The target is the hydrogenase maturation factor HypA from Coriobacteriia, possibly a single domain of it. The site spans an exposed strand near the end of the chain and the neighbouring helices. An 84-residue minibinder covers it with a short strand, a long loop and two helices. All structures and binding effects described here are computed, and none has been measured.

Target sequence: MHEVGIVNGILDTVIRAARGAGASRAVLVTLRIGDMTEVVREALDFAWETFRDEDPFTRGCELAVEEVHPQSECLDCGEVFDHDRFHCRCPQCGGANVRLLHGRELDIASIEIETPDD

Starting binder sequence: NIKRLPFKPNKNGGKGLFDERDVQYKSIEEYSLEELERFLNIYRRRKRKEAKKSSKKSKRHYQYALDWIEEYEDAYNRKKAQQQ

This is the structural model for those sequences.
């Protein structure tokens, strides 16, 4: 997964959505990023700072990240359990037949904009 | 006035400003020659800014810029060769 591509995808989405809402600029974008995406936060921040200022609409826009920890469901016994990136076996039955429910999110949780006064 | 955009909570939700929360992005191979040149100019500018600083953080950032320049120069050269 490449942080530059991610940042430009976010910026494109933010610009389209905020302009459609009549915004004068974007102020804060909050992402949800799952631990299983292996996104490096410092690289993401660097890419954001590099590209956000190229368009006056997003200049100075802040980026916040909400971390999503991995969670899976055992397909053999139905146990739902939290885990880390490296361990994904059912704690109830020991099986490895599991389905990831959370941990690969890469989406926009919120966008805050500035609008002209009405 | 600072406002939060109305976001639909899911794909079957109401009529927010847009229906999709997932970030959509291109792979490096999907960029045009013009887009690659633009990105390279941006990276080179950022590299020069980081080169003027001496902190450990700035050294890491300088390396990020170098890595991006190398990757995107390679992509540019591959795409240019395909168009000849």
């Amino acid at each position: 997964m490449h942080e530059v591509g991610i940042v430009n995808g976010i910026l494109d989405t933010v610009i389209r959505a905020a302009r459609g809402a009549g915004a004068s600029r974007a102020v804060l974008v909050t992402l949800r990023i799952g631990d299983m995406t292996e996104v490096v936060r410092e690289a993401l921040d660097f890419a954001w700072e590099t590209f956000r200022d190229e368009d006056p609409f997003t200049r100075g826009c802040e980026l916040a990240v909400e971390e999503v920890h991995p969670q899976s469901e055992c397909l053999d016994c139905g146990e739902v359990f939290d885990h880390d990136r490296f361990h994904c076996r059912c704690p109830q039955c020991g099986g490895a037949n599991v389905r990831l429910l959370h941990g690969r999110e890469l989406d926009i949780a919120s966008i805050e904009i500035e609008t002209p006064d009405d | 006035n600072i406002k939060r955009l109305p976001f639909k909570p899911n794909k079957n939700g109401g009529k927010g400003l847009f229906d999709e929360r997932d970030v959509q992005y291109k792979s490096i191979e999907e960029y045009s020659l013009e887009e690659l040149e633009r990105f390279l100019n941006i990276y080179r500018r950022r590299k020069r800014k980081e080169a003027k600083k001496s902190s450990k953080k700035s050294k890491r950032h300088y390396q990020y810029a170098l890595d991006w320049i190398e990757e995107y120069e390679d992509a540019y050269n591959r795409k240019k060769a395909q168009q000849q």

Each design adds mutations to the running best, which is initially the starting binder, and is compared with it. Mutations are always in the binder, and the target's residues are identified as such.

What happens with Phe7Tyr, Glu50Ile and Glu71Ala? Phe7, in the loop, lies along the target strand from Ile108 to Ile111. Glu50, in the first helix, touches target Phe46, and Glu71, in the second, has no stable partner. The predicted effect is negative. Ile50 still reaches target Phe46 and Ala71 grazes target Met1, but Tyr7 loses its hold on the strand, perhaps because the added hydroxyl fits poorly there.

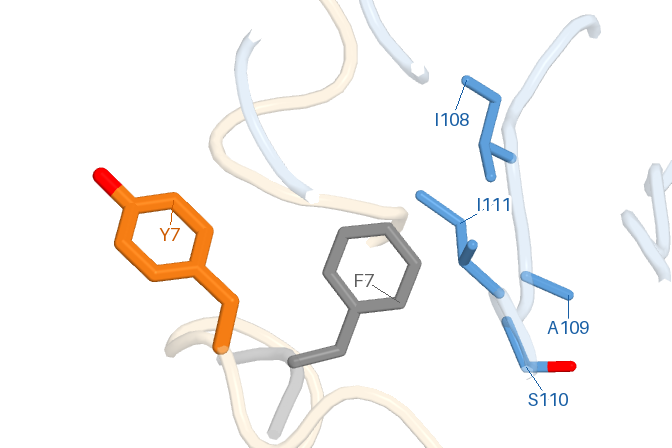
Phe7Tyr is shown beside target Ile108 to Ile111, with the old side chain gray, the new one orange and the target's residues blue. Only one of the repeated predictions is pictured each time, with dashes for its possible hydrogen bonds; the text goes by what most predictions agree on, which may be fewer bonds.

How does the binder take Gln24Gly and Tyr43Pro? Loop residue Gln24 only brushes target Gly9, while Tyr43, in the first helix, rests on target Val4 and Phe51. The pair is predicted to impair binding. Gly24 remains peripheral, Pro43 has no lasting contact, and nearby Phe39 loses target Asn8. Proline probably both strains the helix and leaves a hydrophobic patch uncovered.

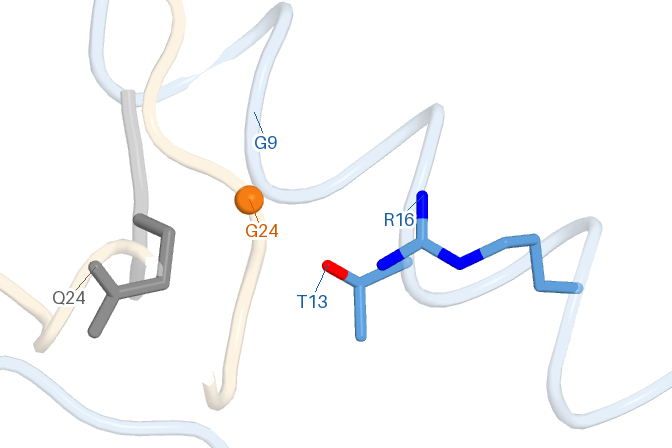
Gln24Gly is shown with target Gly9, Thr13 and Arg16.

What about Arg4Asn with Val23Ser? Arg4, on the binder's strand, touches target Ser110 and forms a salt bridge with target Glu112. Val23 nestles against target Gly9, Ile10, Leu106 and Asp107, and its backbone hydrogen-bonds to that leucine. Here the predicted effect is negative. Asn4 only skims the target strand, and Ser23 comes away altogether. A small polar side chain likely suits Val23's greasy niche poorly.

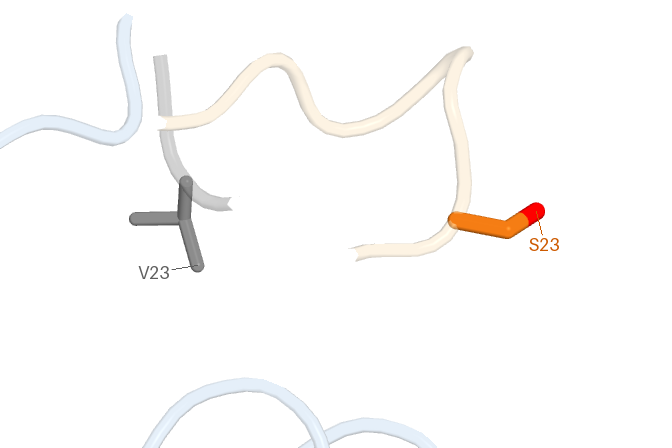
Val23Ser is shown with the earlier binder overlaid on the new pose and no target residue near enough to draw.

What follows from Lys3Glu and Arg46His? Lys3 pairs its backbone with target Ile113 and leans on target Thr115. Arg46, in the first helix, contacts target Phe46, forms a salt bridge with target Glu49 and hydrogen-bonds to target Thr50. This design is predicted to impair binding. Glu3 keeps the backbone pairing and hydrogen-bonds to target Thr115, but His46 merely touches target Thr50. Losing arginine's polar network is a plausible cause.

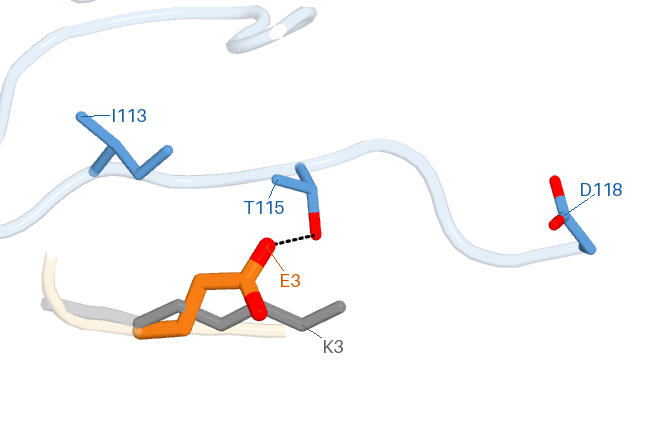
Lys3Glu is shown with target Ile113, Thr115 and Asp118.

And if the mutations are Arg4Glu and Arg46Asn? These replace the arginines that pair with target Glu112 and Glu49, respectively. Predicted binding is essentially unchanged, so the running best stays. Both salt bridges disappear, yet Glu4 still touches target Ser110, and Asn46 keeps contact with target Phe46 and the hydrogen bond to target Thr50. This suggests that the hydrogen bond matters more at position 46 than the charge does.

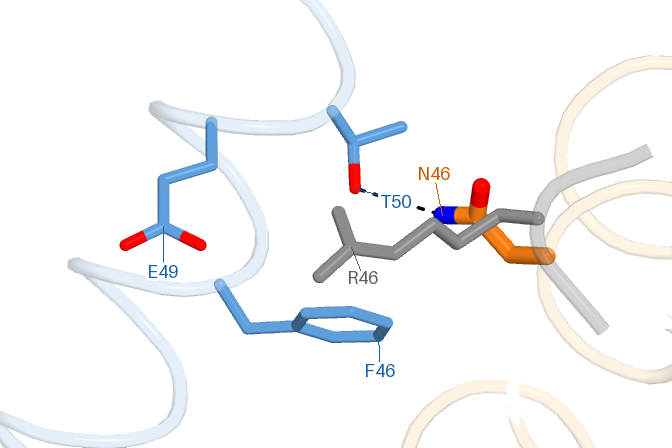
Arg46Asn is shown with target Phe46, Glu49 and Thr50.

Where do Lys26Asn, Phe39Lys and Arg46Val lead? Lys26, in the loop, grazes target Gly5. Phe39, in the first helix, sits against target Asn8 and Phe51, and Arg46 reaches target Phe46, Glu49 and Thr50. The predicted effect is strongly negative. Asn26 brushes target Asp12, Lys39 retains only target Phe51, and Val46 only target Phe46. A charge on a hydrophobic patch and a side chain unable to hydrogen-bond may both contribute.

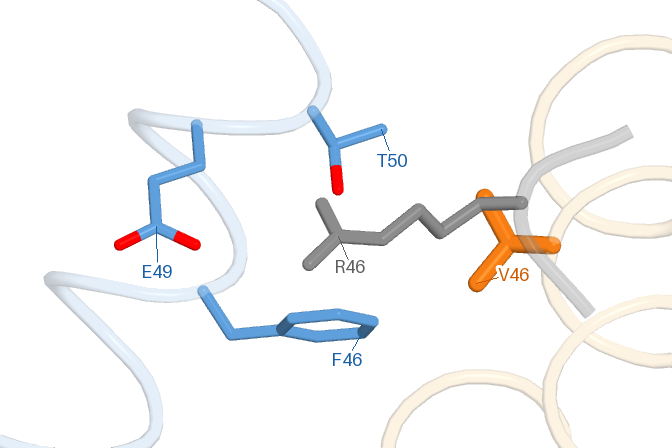
Arg46Val is shown with target Phe46, Glu49 and Thr50.

What comes of Arg4Phe, Tyr25Thr and Phe39Glu? Arg4 meets target Ser110 and Glu112, loop residue Tyr25 covers target Gly5 and Ile6, and Phe39 meets target Asn8 and Phe51. Together they are predicted to impair binding severely. Phe4 gives up the salt bridge, Thr25 loses target Ile6, and Glu39 loses target Asn8. Position 39 has now carried either charge in a much poorer design, which hints that it needs a nonpolar residue, though neither mutation comes alone.

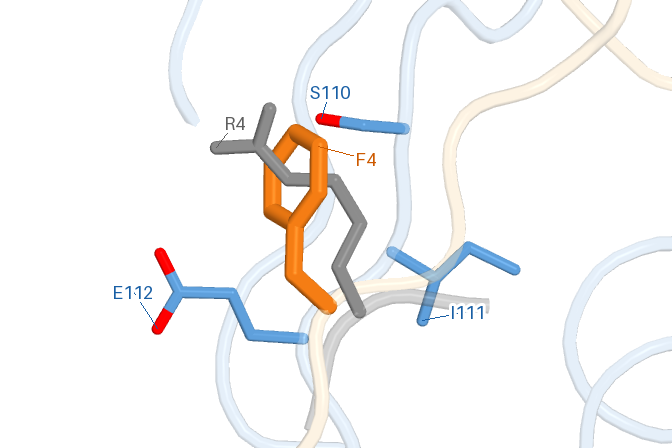
Arg4Phe is shown with target Ser110, Ile111 and Glu112.

How do Val23Trp and Arg45Asn fare? Val23 occupies the niche by target Ile10 and Leu106, and Arg45, in the first helix, forms a salt bridge with target Glu54. The predicted effect is neutral. Trp23 spreads farther, reaching target Ile6, Thr13 and Ile108, while Asn45 lets go of the target. The niche appears to accept a large hydrophobe, although a gain there could be masking a loss at position 45.

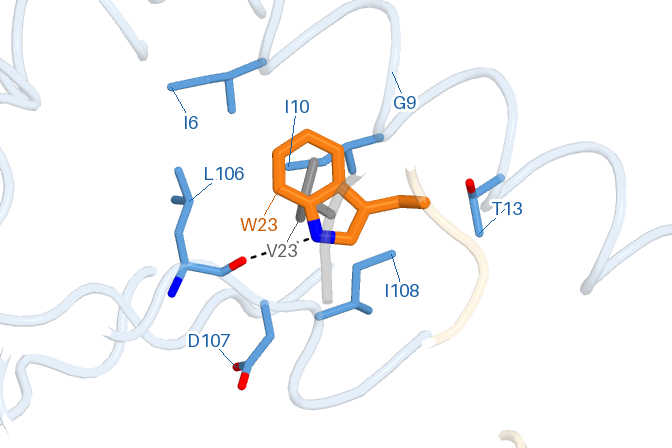
Val23Trp is shown with target Ile6, Ile10, Thr13, Leu106 and Ile108 among its neighbours.

What do Lys3Leu and Tyr72Arg do? Lys3 lies against target Ile113 and Thr115, and Tyr72, in the second helix, just reaches target Val4. The predicted effect is sharply negative. The modelled complex is too uncertain to assign any new contacts, so the structure cannot say which mutation is responsible or why.

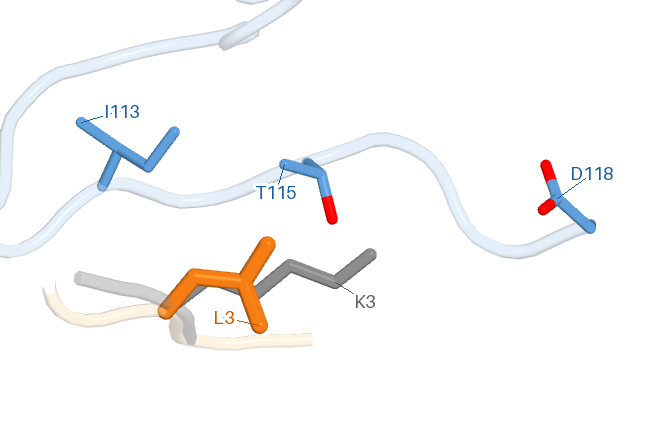
Lys3Leu is shown with target Ile113, Thr115 and Asp118.

What is the result of Asp22Ala with Tyr72Leu? Asp22, in the loop, sits close to the similarly charged target Asp107, and Tyr72 has its faint contact with target Val4. This pair is predicted to improve binding, and both mutations enter the running best. Ala22 lightly touches target Leu106 and Asp107, while Leu72 has no settled contact in this model. Relief of charge repulsion is the likeliest explanation.

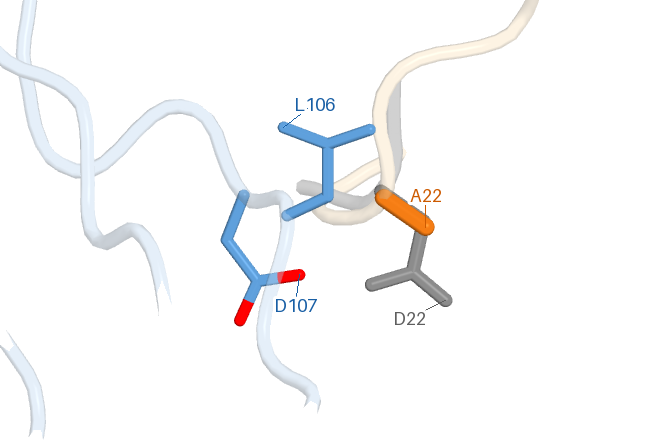
Asp22Ala is shown with target Leu106 and Asp107.

On this new background, what about Phe7His, Phe18Leu and Phe39Ile? Phe7 now touches target Ile108 and pairs its backbone with target Ala109. Phe18, also in the loop, contacts target Ala17 and Ile111, and Phe39 contacts target Val4, Asn8 and Phe51. The predicted effect is negative. His7 hydrogen-bonds to target Ala109 but leaves the isoleucine, Leu18 detaches, and Ile39 holds only target Phe51. Reduced hydrophobic coverage probably accounts for the decline.

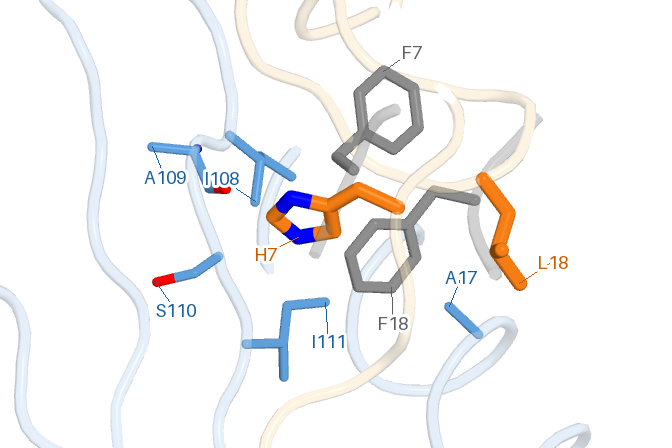
Phe7His and Phe18Leu are shown with target Ala17 and Ile108 to Ile111.

What happens with Lys3Ala and Tyr25Trp? Lys3 runs alongside target Ile113 and Thr115, and Tyr25 lies over target Gly5 and Ile6. Binding is predicted to stay about the same. Ala3 loses the side-chain contacts but preserves the backbone bond to target Ile113, and Trp25 extends to target His2. Backbone pairing may be the main job of position 3, and a larger ring seems to fit at 25.

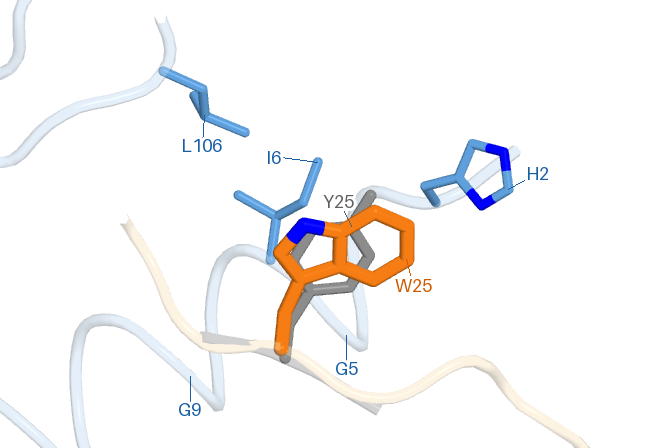
Tyr25Trp is shown with target His2, Gly5, Ile6, Gly9 and Leu106.

How does the design respond to Arg4Ile, Tyr43Leu and Arg44Tyr? Arg4 now hydrogen-bonds to target Ser110 and rests on target Glu112. Tyr43 contacts target Val4, Phe46, Thr50 and Phe51, while Arg44 next door has no stable partner. The predicted effect is positive, and the running best takes all three mutations. Ile4 lies against target Glu112, Leu43 keeps only target Phe51, and Tyr44 stays clear. Nearby, Leu5 trades target Ala21 for Ala17, Ala18 and Ile111. Isoleucine favors strands and leucine favors helices, which may help, but no single mutation can be credited.

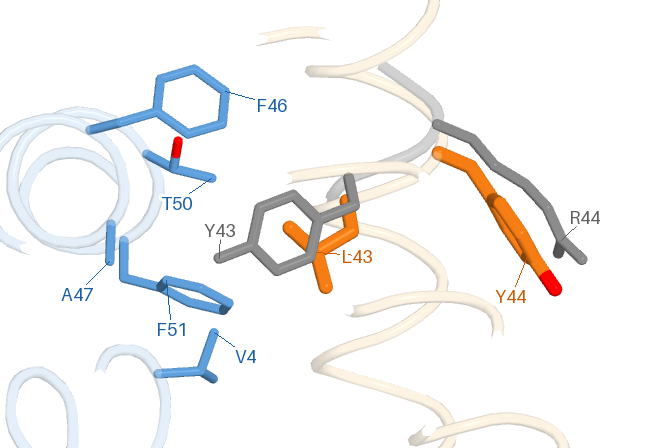
Tyr43Leu and Arg44Tyr are shown with target Val4, Phe46, Ala47, Thr50 and Phe51.

What changes with Tyr25His, His61Tyr and Tyr64Phe? Tyr25 now covers target His2, Gly5, Ile6 and Leu106. In the second helix, His61 and Tyr64 both touch target Glu42 and Phe46, with His61 hydrogen-bonded to the glutamate and Tyr64 also reaching target Ala43. The predicted effect is negligible. His25 retains target Gly5 and Ile6, Tyr61 keeps its packing without the hydrogen bond, and Phe64 keeps the same partners. A ring at each position seems sufficient.

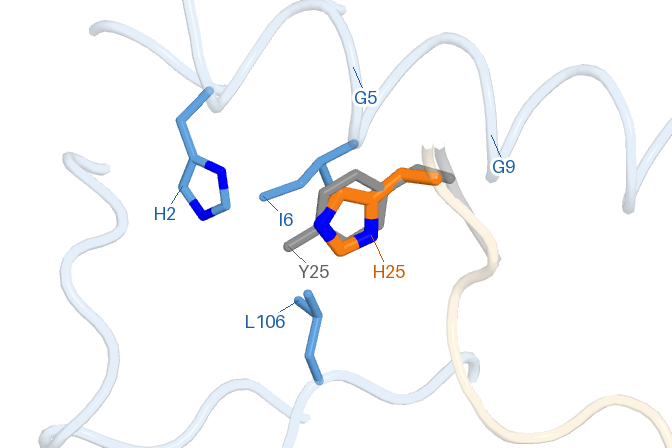
Tyr25His is shown with target His2, Gly5, Ile6, Gly9 and Leu106.

And Leu5Ile with Tyr64Leu? Leu5, just past the binder's strand, tucks among target Ala17, Ala18, Ile111 and Ile113, and pairs its backbone with target Ile111. Tyr64 spans target Glu42, Ala43 and Phe46. Predicted binding hardly moves. Leu64 keeps target Ala43 and Phe46, but Ile5 only skims target Ala109 and Ser110. The contacts do not explain why so much rearrangement costs so little.

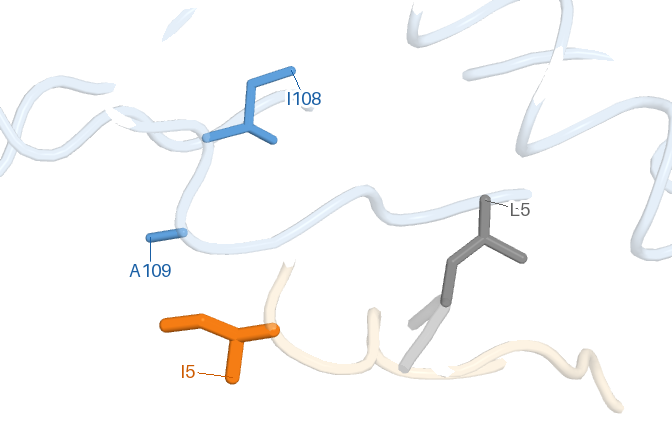
Leu5Ile is shown near target Ile108 and Ala109, with the earlier binder overlaid on the new pose.

What do Ile2Gln and Glu50Gln bring? Ile2, on the strand, touches target Glu114, and Glu50 touches target Phe46. The pair is predicted to leave binding much as it is. Gln2 makes a backbone bond to target Ile113, while Asn1 loses its own to target Thr115, so one may offset the other. Gln50 still meets target Phe46, a contact that apparently needs no charge.

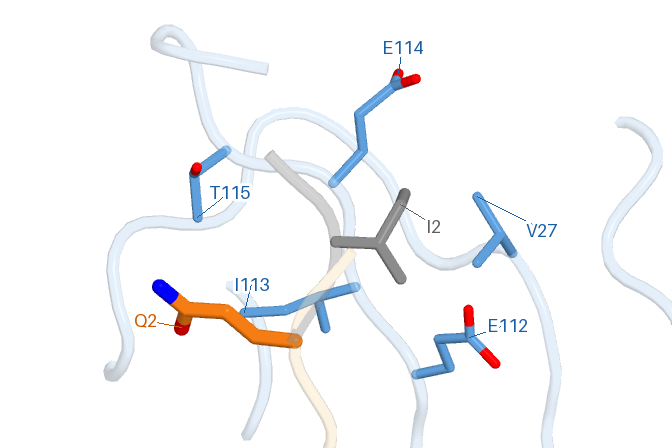
Ile2Gln is shown with target Val27 and Glu112 to Thr115.

What is the effect of Arg21Ser and Phe39Met? Arg21, in the loop, leans on target Asp107 and pairs its backbone with target Ile108. Phe39 contacts target Asn8 and Phe51. The predicted effect is neutral. Ser21 preserves the backbone bond, and Met39 stays on target Phe51. Lysine, glutamate and isoleucine keep that contact too, so methionine's combination of length and nonpolar character may be what makes it acceptable.

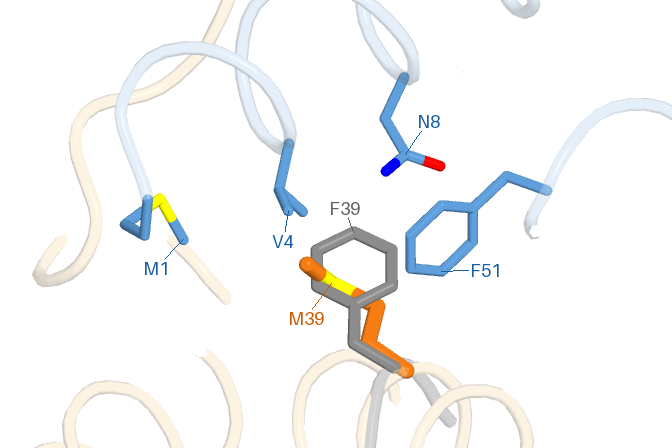
Phe39Met is shown with target Met1, Val4, Asn8 and Phe51.

How do Ile4Thr, Leu17Gln and Ala65Gln turn out? Ile4 rests on target Glu112, loop residue Leu17 grazes target Ala17, and Ala65, in the second helix, meets target Phe46. These mutations are predicted to impair binding. Thr4 only brushes the strand, Gln17 drifts away, and Gln65 remains against target Phe46. Arg46 also loses its hydrogen bond to target Thr50, possibly disturbed by the bulkier Gln65.

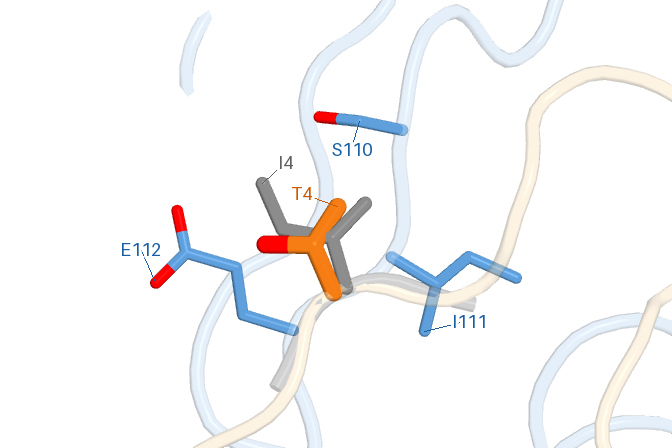
Ile4Thr is shown with target Ser110, Ile111 and Glu112.

What about Gln24Lys and Leu72Tyr? Gln24 brushes target Gly9, and Leu72 now touches target Met1. No appreciable change in binding is predicted. Lys24 stays marginal, and the restored Tyr72 contacts target Val4. That tolerance suggests the earlier gain owed more to Asp22Ala than to Tyr72Leu, though the background differs.

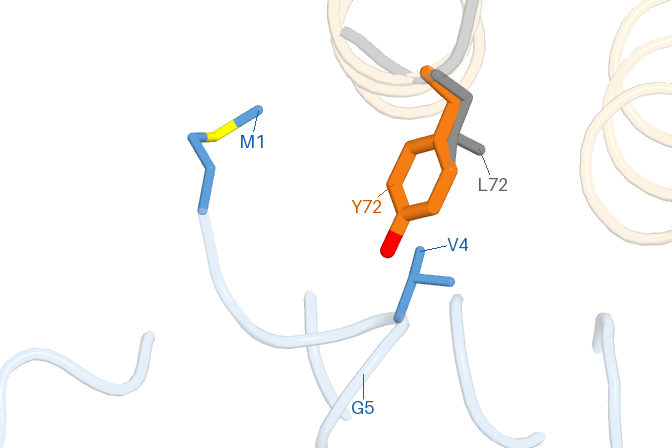
Leu72Tyr is shown with target Met1, Val4 and Gly5.

The best design overall carries Arg4Ile, Asp22Ala, Tyr43Leu, Arg44Tyr and Tyr72Leu. It is predicted to bind far better than the starting binder, and its interface is modelled with confidence.

Final binder sequence: NIKILPFKPNKNGGKGLFDERAVQYKSIEEYSLEELERFLNILYRRKRKEAKKSSKKSKRHYQYALDWIEELEDAYNRKKAQQQ

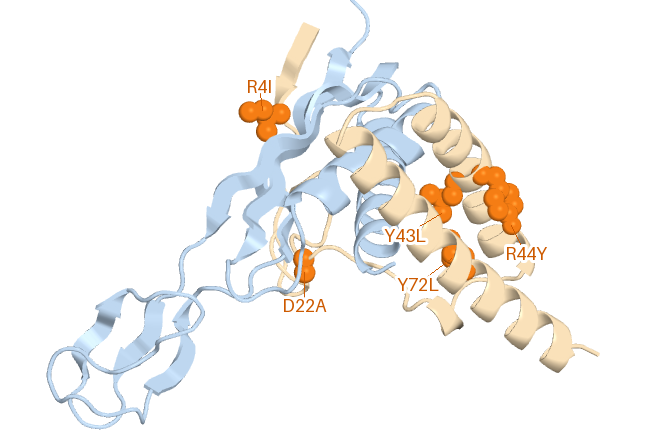
The whole final complex is shown with the target pale blue, the binder pale orange and the side chains that differ from the start as orange spheres.

The predictions favor a binder that pairs with the target's exposed strand and covers the hydrophobic surfaces beside it. Binder positions 1, 3, 5, 21 and 23 supply the backbone bonds, with isoleucine a good fit at 4. Position 23 suits a hydrophobe, 25 an aromatic ring, and 22 a small neutral residue beside target Asp107. Against target Phe51, the preference is for phenylalanine or methionine at 39 and leucine at 43. Position 46 does best with arginine or asparagine hydrogen-bonded to target Thr50. A ring at 61, a sizeable hydrophobe at 64, Ala65 and Trp68 surround target Phe46. Individual salt bridges appear less important.

The predictions disfavor a charge at 39, an acid at 22, proline at 43, small polar residues at 23 or 25, and replacement of Phe7. Since every design combines mutations, each of these preferences remains an inference.